Q: The target is a bacterial GFA family protein, possibly one domain of a longer chain, with this sequence: MLKGSCQCGIVRFDVTDVPTAPTACHCVQCRKQSGHYFASANVPKASVSITGVEHLTWYQSSEKVKRGFCSKCGSWLFWEPVFHDWTSIALGSIEGETGLKLERHIFVAEKGDYYELSDGLPQNEH
The binder is a 65-residue minibinder, and it starts from this sequence: GERERRMKELERMEEVLLELLKEDDGEHREEIEELLRRVREAKRTGKGVKEIRNEVIWLVQIMFQ

Structure prediction before any mutation:
């Protein structure tokens, strides 16, 4: 079971399933929201238990996607398609060792110019 | 059991892929159709479910912001 939280600790979560498909998204929306790329992994929505939900704010970034962040400290925690039973959890919000490694970079065409990718992982332009 | 759970997951993935095909403006058509073939084959063989799941997840992340 993995546990995590926002920076201030008021939003906390537990996940019973092992997250899959750890991915870094370099798109402009992810850059603006995170300050870098958004590194996340995926679990069934039903496997996530959240406390402090009254401080979890959802931003509908598009018709099909909402993004969950702590209203007190701003930590971005979740990327979630509204039509799917899965949610993506920010890797940086997981406490302790995650047991995960990134497997893929997406939206590399929108990557910031201030870093390079040298890990040899698969890359999608968009 | 496990066999039943895999089949239900595959059926859900097929439903998702068919919905993505309706949403797609043509840019991802070949990828969606290839994943549909793989899902349908996996329904017969029971193999490759995890790999297909990961690719469907990535496709959703690529198609939507």
């Amino acid at each position: 079971m993995l546990k995590g939280s926002c920076q201030c600790g008021i939003v906390r979560f537990d996940v019973t399933d092992v997250p899959t498909a750890p991915t870094a998204c370099h798109c402009v929306q992810c850059r603006k929201q995170s300050g870098h790329y958004f590194a996340s992994a995926n679990v069934p929505k039903a496997s996530v238990s959240i406390t402090g939900v009254e401080h979890l704010t959802w931003y509908q970034s598009s018709e099909k996607v909402k993004r969950g962040f702590c209203s007190k400290c701003g930590s971005w925690l979740f990327w979630e398609p509204v039509f799917h039973d899965w949610t993506s959890i920010a890797l940086g919000s997981i406490e302790g060792e995650t047991g995960l490694k990134l497997e893929r970079h997406i939206f590399v065409a929108e990557k910031g110019d201030y870093y390079e990718l040298s890990d040899g992982l698969p890359q999608n332009e968009h | 059991g496990e066999r039943e759970r895999r089949m239900k997951e595959l059926e859900r993935m097929e439903e998702v892929l068919l919905e993505l095909l309706k949403e797609d403006d043509g840019e991802h058509r070949e990828e969606i159709e290839e994943l549909l073939r793989r899902v349908r084959e996996a329904k017969r063989t029971g193999k490759g479910v995890k790999e297909i799941r990961n690719e469907v997840i990535w496709l959703v992340q690529i198609m939507f912001q």
How does the starting design sit on the target?

A: It uses two helices and its tail. On helix 1, R12 forms a salt bridge with the target's D85, V16 rests against H84, L20 meets F83, and E23 pairs with K64. On helix 3, R53 and I57 lie against the target's W86, N54 and W58 reach A21, and V60 fits among P81, F83 and H84. Nearby, Q61 hydrogen-bonds to N42 and S88, and I62 meets I106, N124 and H126. In the tail, F64 covers K64 and F83, while the backbone of Q65 hydrogen-bonds to S61 and R67. Every structure and every verdict on binding here is computed; nothing has been measured.

Q: Round one pairs E23->D on helix 1 with F64->D in the tail. Would that be considered an affinity-maturing change?

A: No, predicted affinity stays about flat, so the starting design remains the current lead. D23 keeps the salt bridge to the target's K64. D64 gives up F83 but forms its own salt bridge with K64. Acidic groups suit a lysine, which may help offset the lost aromatic contact, though the two swaps can't be separated.

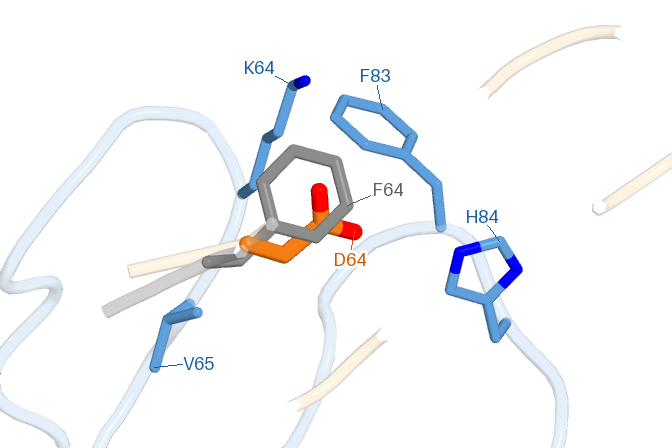
Close-up of F64->D, with the old side chain in gray, the new one in orange and target residues K64, V65, F83 and H84 in blue. Only one of the repeated predictions is pictured each time, with dashes for its possible hydrogen bonds; the text counts only contacts that most of the models share.

Q: Next is Q61->M, in the middle of the helix 3 contact. Could it boost binding to the target?

A: Yes, it likely boosts binding, by a plain margin in the predictions, and it becomes the current lead. Q61 hydrogen-bonds to the target's N42 and S88 and touches W79. M61 drops both hydrogen bonds and instead lies against T23, W79 and I106. A flexible, nonpolar side chain probably suits W79 and I106 better than a polar amide does.

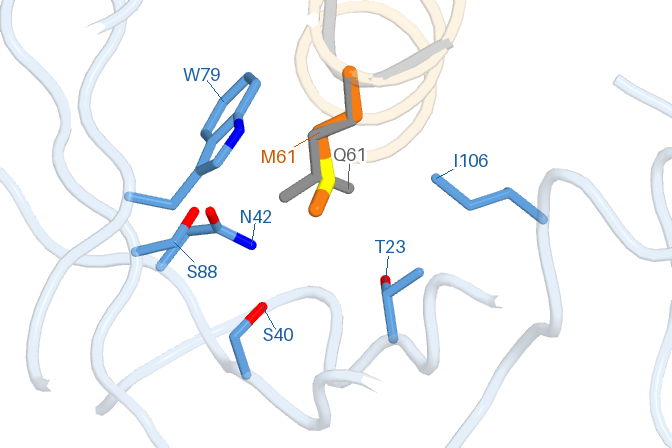
Close-up of Q61->M, with target residues T23, S40, N42, W79, S88 and I106.

Q: From that lead, evaluate W58->E together with M61->I, both on helix 3.

A: The pair is predicted to underperform the current lead by a large margin, and it is dropped. W58 covers the target's A21, T23 and R104 and hydrogen-bonds to T23. E58 has a salt bridge with R104 and a hydrogen bond to N124, but no longer covers A21 or T23. I61 keeps W79 and I106 and loses T23. Swapping a broad aromatic ring for a charged chain probably costs more than the salt bridge returns, but the pair doesn't show how much I61 contributes.

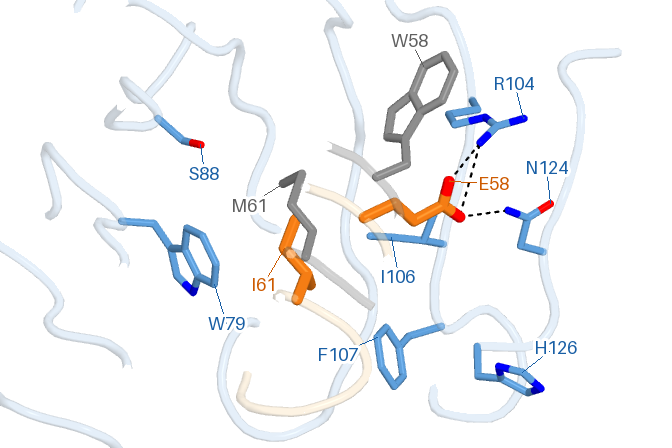
Close-up of W58->E and M61->I, with target residues W79, S88, R104, I106, F107, N124 and H126.

Q: What about a milder change there, W58->Y alone? Would that mature affinity?

A: No, it is predicted to erode affinity, plainly though not drastically, so W58 stays. Y58 still covers the target's A21 and R104, but it loses T23 and hydrogen-bonds to E103 instead. The binder's E55 also gains a salt bridge with R104. Tyrosine's smaller ring may bury less surface, although the contacts alone don't settle it.

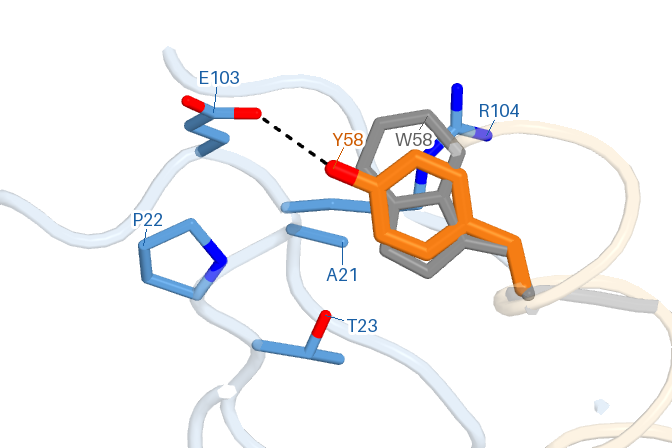
Close-up of W58->Y, with target residues A21, P22, T23, E103 and R104.

Q: Could W58->Y do better alongside G48->E, in the loop before helix 3?

A: No, the pair likely reduces binding, again by a plain step in the model, and is set aside. E48 has no steady contact with the target, and neither did G48. Y58 now keeps only the target's R104, having lost A21 and T23, while E55 again pairs with R104. The thinner cover from Y58 is a plausible cost, but any effect of E48 is not isolated.

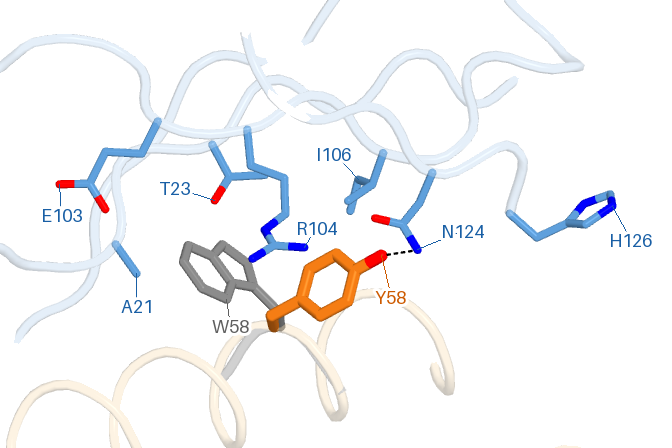
Close-up of W58->Y from the round with G48->E, with target residues A21, T23, E103, R104, I106, N124 and H126.

Q: Then evaluate W58->Y with a different partner, E31->K on helix 2.

A: This pair is predicted to outperform the current lead, plainly, and both swaps are carried forward. Y58 makes the same contacts as it does alone: the target's A21 and R104, plus a hydrogen bond to E103. E55 pairs with R104 once more. Position 31 touches nothing on the target before or after its charge reverses. Since W58->Y alone is predicted to be worse, the gain appears to depend on having K31 present, and the contacts don't explain why.

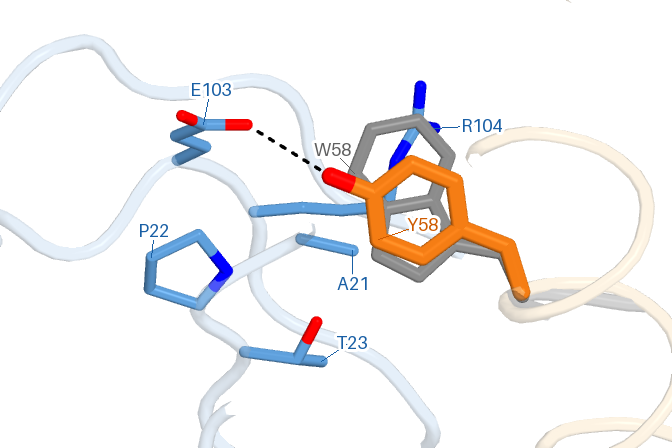
Close-up of W58->Y from the round with E31->K, with target residues A21, P22, T23, E103 and R104.

Q: The next round stays on helix 2 with K43->M. Would that be an affinity-maturing change?

A: No, predicted affinity stays flat, and K43 is kept. Neither the lysine nor the methionine reaches the target, which fits the lack of effect.

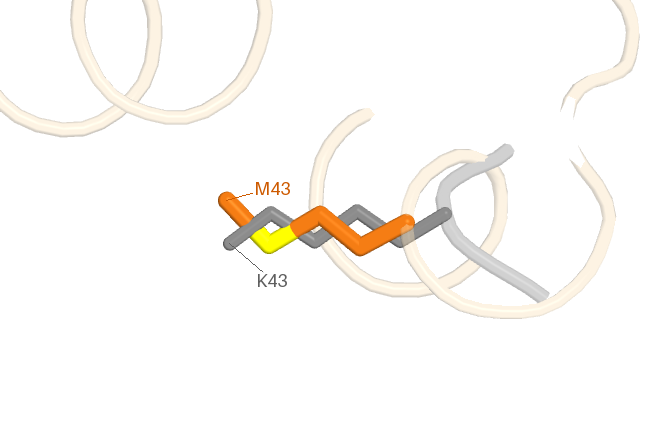
Close-up of K43->M, where no target residue is close enough to be drawn.

Q: Could V56->T on helix 3 boost binding?

A: No, it likely reduces binding, by a plain margin in the predictions, so V56 stays. The valine only grazes the target's H84, and the threonine loses even that. Losing a slight nonpolar touch is the one visible change, and it is thin grounds for the drop.

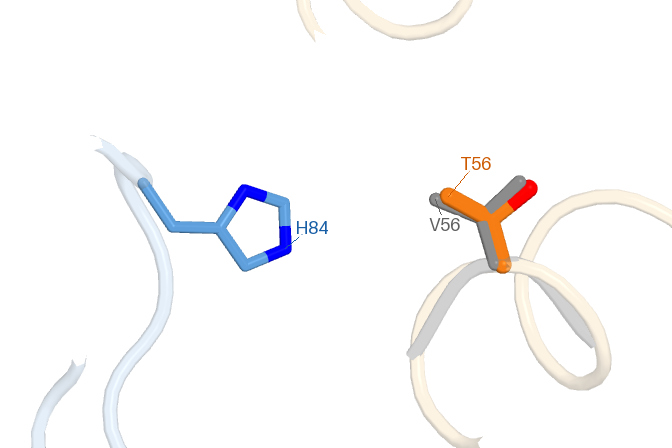
Close-up of V56->T, with target residue H84.

Q: Evaluate R12->I, near the start of helix 1.

A: It is predicted to underperform the current lead by a large margin, so R12 stays. In this lead, the R12 side chain forms a salt bridge with the target's D85 and a hydrogen bond to the backbone of F83. I12 just brushes D85. An uncharged, nonpolar side chain can't replace that charge pairing, which is the likely cause.

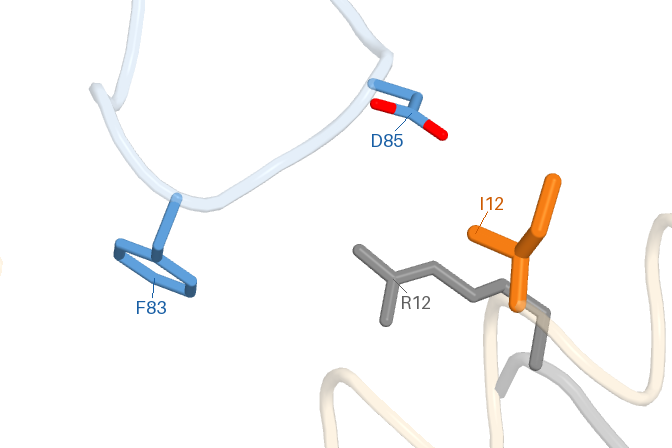
Close-up of R12->I, with target residues F83 and D85.

Q: One turn along the same helix, would V16->A mature affinity?

A: No, it is predicted to erode affinity, plainly, and V16 is kept. The valine rests on the target's H84, while the shorter alanine hardly reaches it. There are changes on helix 3 too: R53 loses W86, N54 loses a hydrogen bond to T20, and V60 trades F83 for W86. The smaller side chain probably leaves H84 poorly covered.

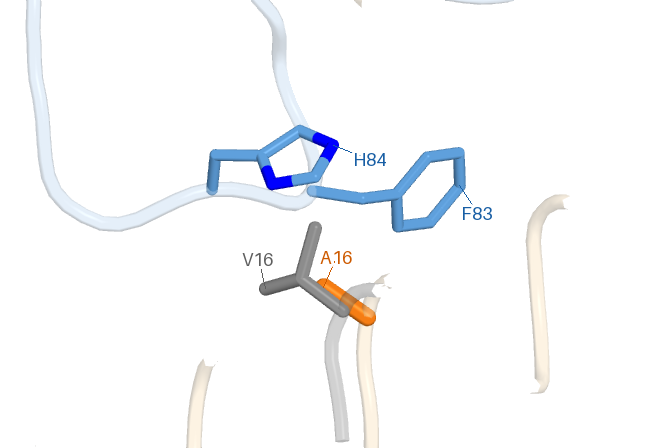
Close-up of V16->A, with target residues F83 and H84.

Q: Could E23->R on helix 1, combined with Y58->T on helix 3, boost binding?

A: No, the pair likely reduces binding, and the predicted loss is large. R23 puts a positive charge near the target's K64, where E23 had a salt bridge. T58 only skims R104, losing A21 and the hydrogen bond to E103. Elsewhere, L20 loses F83, E55 loses R104, and M61 loses T23. Like charges repel and threonine has no ring, so both swaps may contribute, but their shares are unknown.

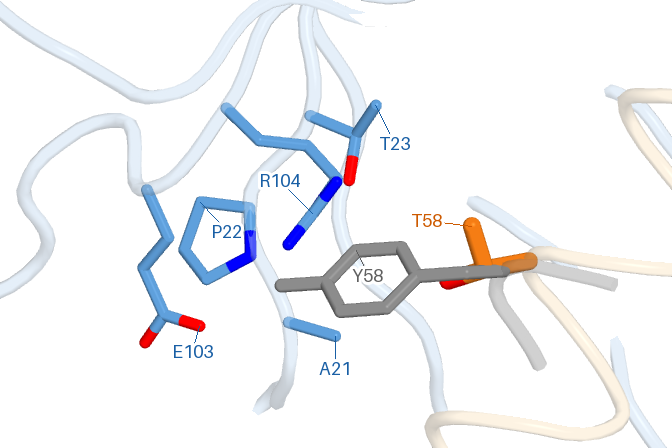
Close-up of Y58->T, with target residues A21, P22, T23, E103 and R104.

Q: Evaluate R12->I again, now with E23->M.

A: The pair is predicted to underperform the current lead, again by a large margin. I12 loses the same salt bridge to the target's D85 and the same hydrogen bond to the backbone of F83. M23 gives up its salt bridge with K64 but lies against K64 and F83. Since R12->I alone already brings a large predicted loss, the missing arginine charge is the likely main cause. The effect of M23 stays unresolved.

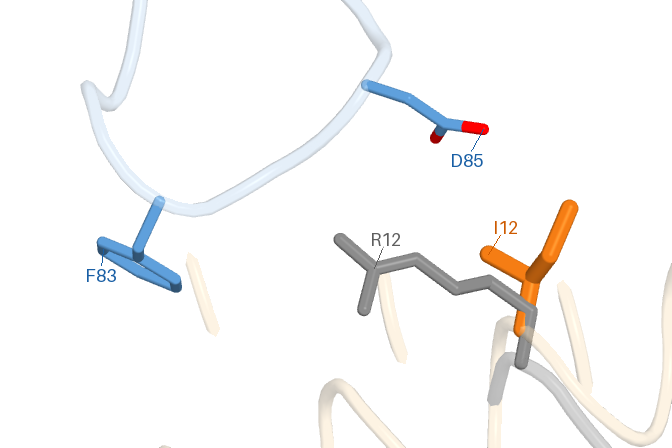
Close-up of R12->I from the round with E23->M, with target residues F83 and D85.

Q: Would I57->E on helix 3, with Q65->A in the tail, mature affinity?

A: No, the pair is predicted to erode affinity by a large margin, and neither swap is kept. E57 still touches the target's W86 and gains a hydrogen bond to N42. A65 keeps F107, but its backbone now hydrogen-bonds to Q29 rather than S61 and R67. L20 loses F83, R53 loses W86, and N54 loses T20, while V60 and M61 gain W86 and F64 gains W79. A charge beside W86 is probably unfavorable, but the pair can't show which swap matters more.

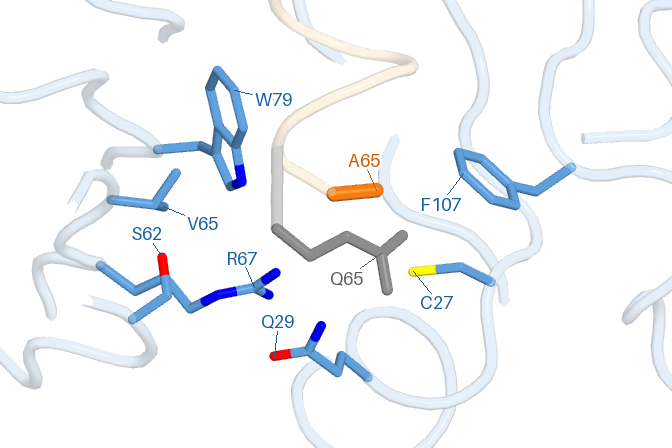
Close-up of Q65->A, with target residues C27, Q29, S62, V65, R67, W79 and F107.

Q: Could E19->F on helix 1, with V56->I on helix 3, boost binding?

A: Yes, the pair likely boosts binding, by a plain margin in the model, and both swaps join the current lead. E19 has no steady contact, whereas F19 lies against the target's K64 and F83. I56 grazes H84 much as V56 did, and E55 loses its salt bridge with R104. The new aromatic contact with F83 is the likelier source of the gain, though neither swap is tested alone.

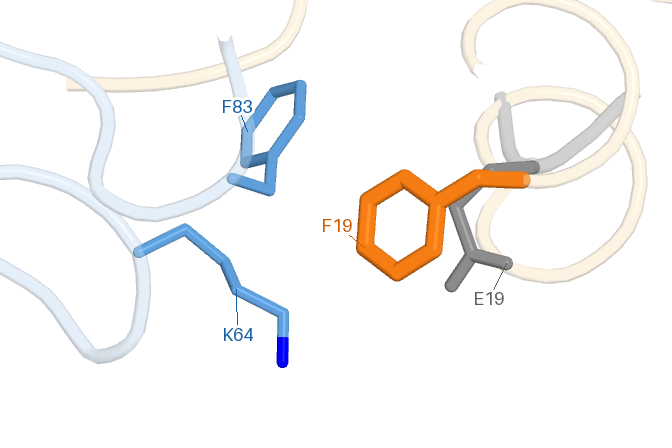
Close-up of E19->F, with target residues K64 and F83.

Q: Evaluate V16->N on helix 1 with Q65->N in the tail.

A: The pair is predicted to underperform the current lead by a large margin, so V16 and Q65 stay. N16 still rests on the target's H84, but as a polar side chain. N65 loses C27, and its backbone keeps R67 but trades S61 for Q29. N54 also loses T20, despite small gains by E23 at K64 and by I62 at I106 and N124. The disturbed tail may be part of the cost, but the two swaps aren't separated.

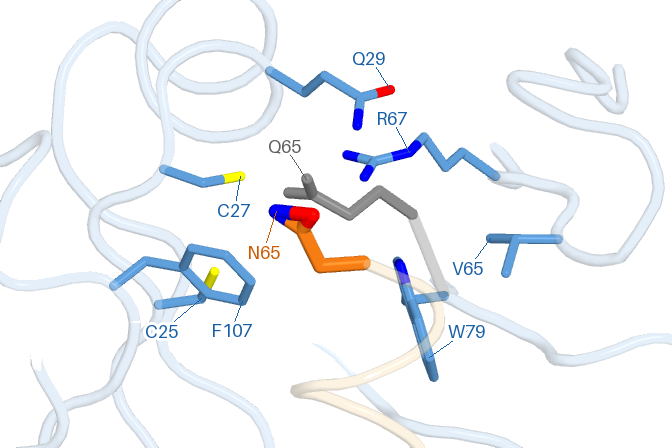
Close-up of Q65->N, with target residues C25, C27, Q29, V65, R67, W79 and F107.

Q: Would I56->T, paired with E27->Q in the loop after helix 1, mature affinity?

A: No, predicted affinity stays about flat, and the current lead is unchanged. T56 loses its faint touch on the target's H84, position 27 has no steady contact either way, and I62 gains I106. Threonine at 56 looked costly when it replaced valine alone, so its effect seems to depend on what surrounds it. The contacts don't say how.

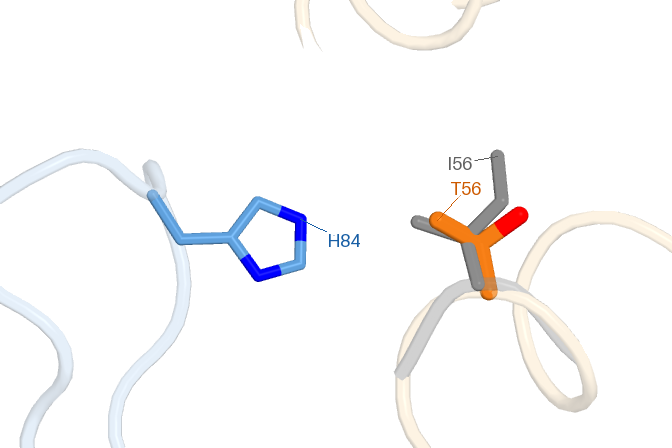
Close-up of I56->T, with target residue H84.

Q: Could V60->S on helix 3, with F64->V in the tail, boost binding?

A: No, the pair likely reduces binding, with a large predicted loss, and is not kept. S60 gives up the target's P81 and F83 for contact and a hydrogen bond with H84. V64 keeps K64 and F83 and adds V65. The tail's Q65 also loses its backbone hydrogen bond to S61. Since V64 holds its contacts, the small polar serine is the likelier problem, but that is not isolated.

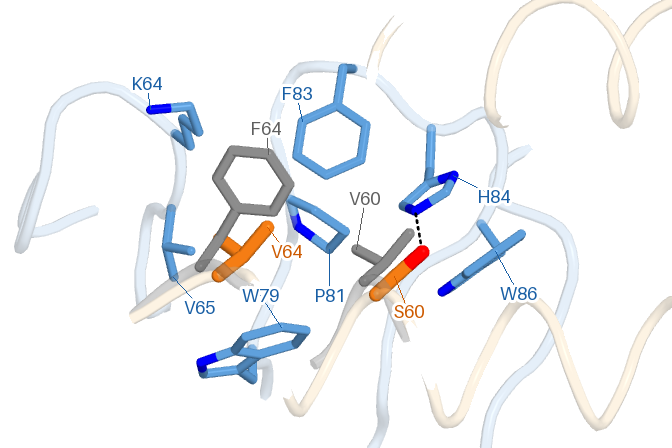
Close-up of V60->S and F64->V, with target residues K64, V65, W79, P81, F83, H84 and W86.

Q: Which design stands as the best overall?

A: The lead that carries Q61->M, E31->K, W58->Y, E19->F and V56->I. It is predicted to bind far better than the starting design, and its modelled interface is confident. Its sequence is: GERERRMKELERMEEVLLFLLKEDDGEHREKIEELLRRVREAKRTGKGVKEIRNEIIYLVMIMFQ

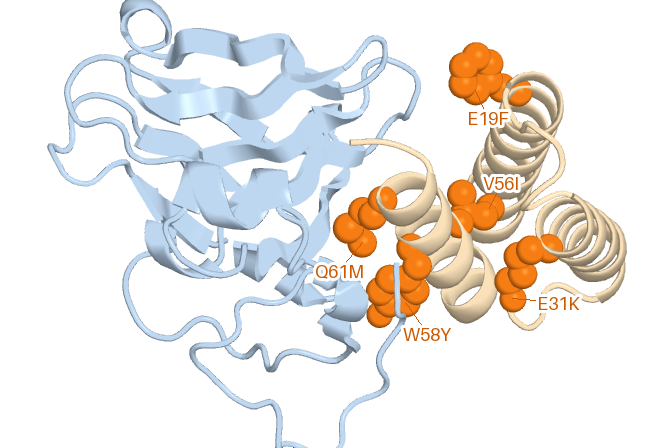
The whole final complex, with the target in pale blue, the binder in pale orange, and the side chains that differ from the start as orange spheres.

Q: So what does this target want from a binder?

A: The predictions favor a mostly nonpolar surface with charges placed at its edge. The clearest needs are a positive arginine at 12 for the target's D85, a valine at 16 to cover H84, and a methionine at 61 against W79. Isoleucine at 12, alanine at 16 and glutamine at 61 each look worse in single-swap comparisons.

Other lessons carry more doubt because swaps came together. An aromatic at 19 looks useful over K64 and F83. An acid at 23 suits K64, and aspartate seems tolerated there, while arginine and methionine appear only in pairs with large predicted losses. At 58, an aromatic looks best: tyrosine is favored with K31, tryptophan without it, and glutamate and threonine sit in poor pairs. Keeping I57, V60 and Q65 also looks prudent, since the pairs that change them are all predicted to be much worse. Positions 56 and 64 remain unsettled, and 43 seems free to vary.

What to avoid, then, is losing the charge at 12, trimming the contact at 16, or placing a positive charge beside K64. It also seems unwise to trade nonpolar cover around F83 and W86 for polar groups, even when they offer a new hydrogen bond.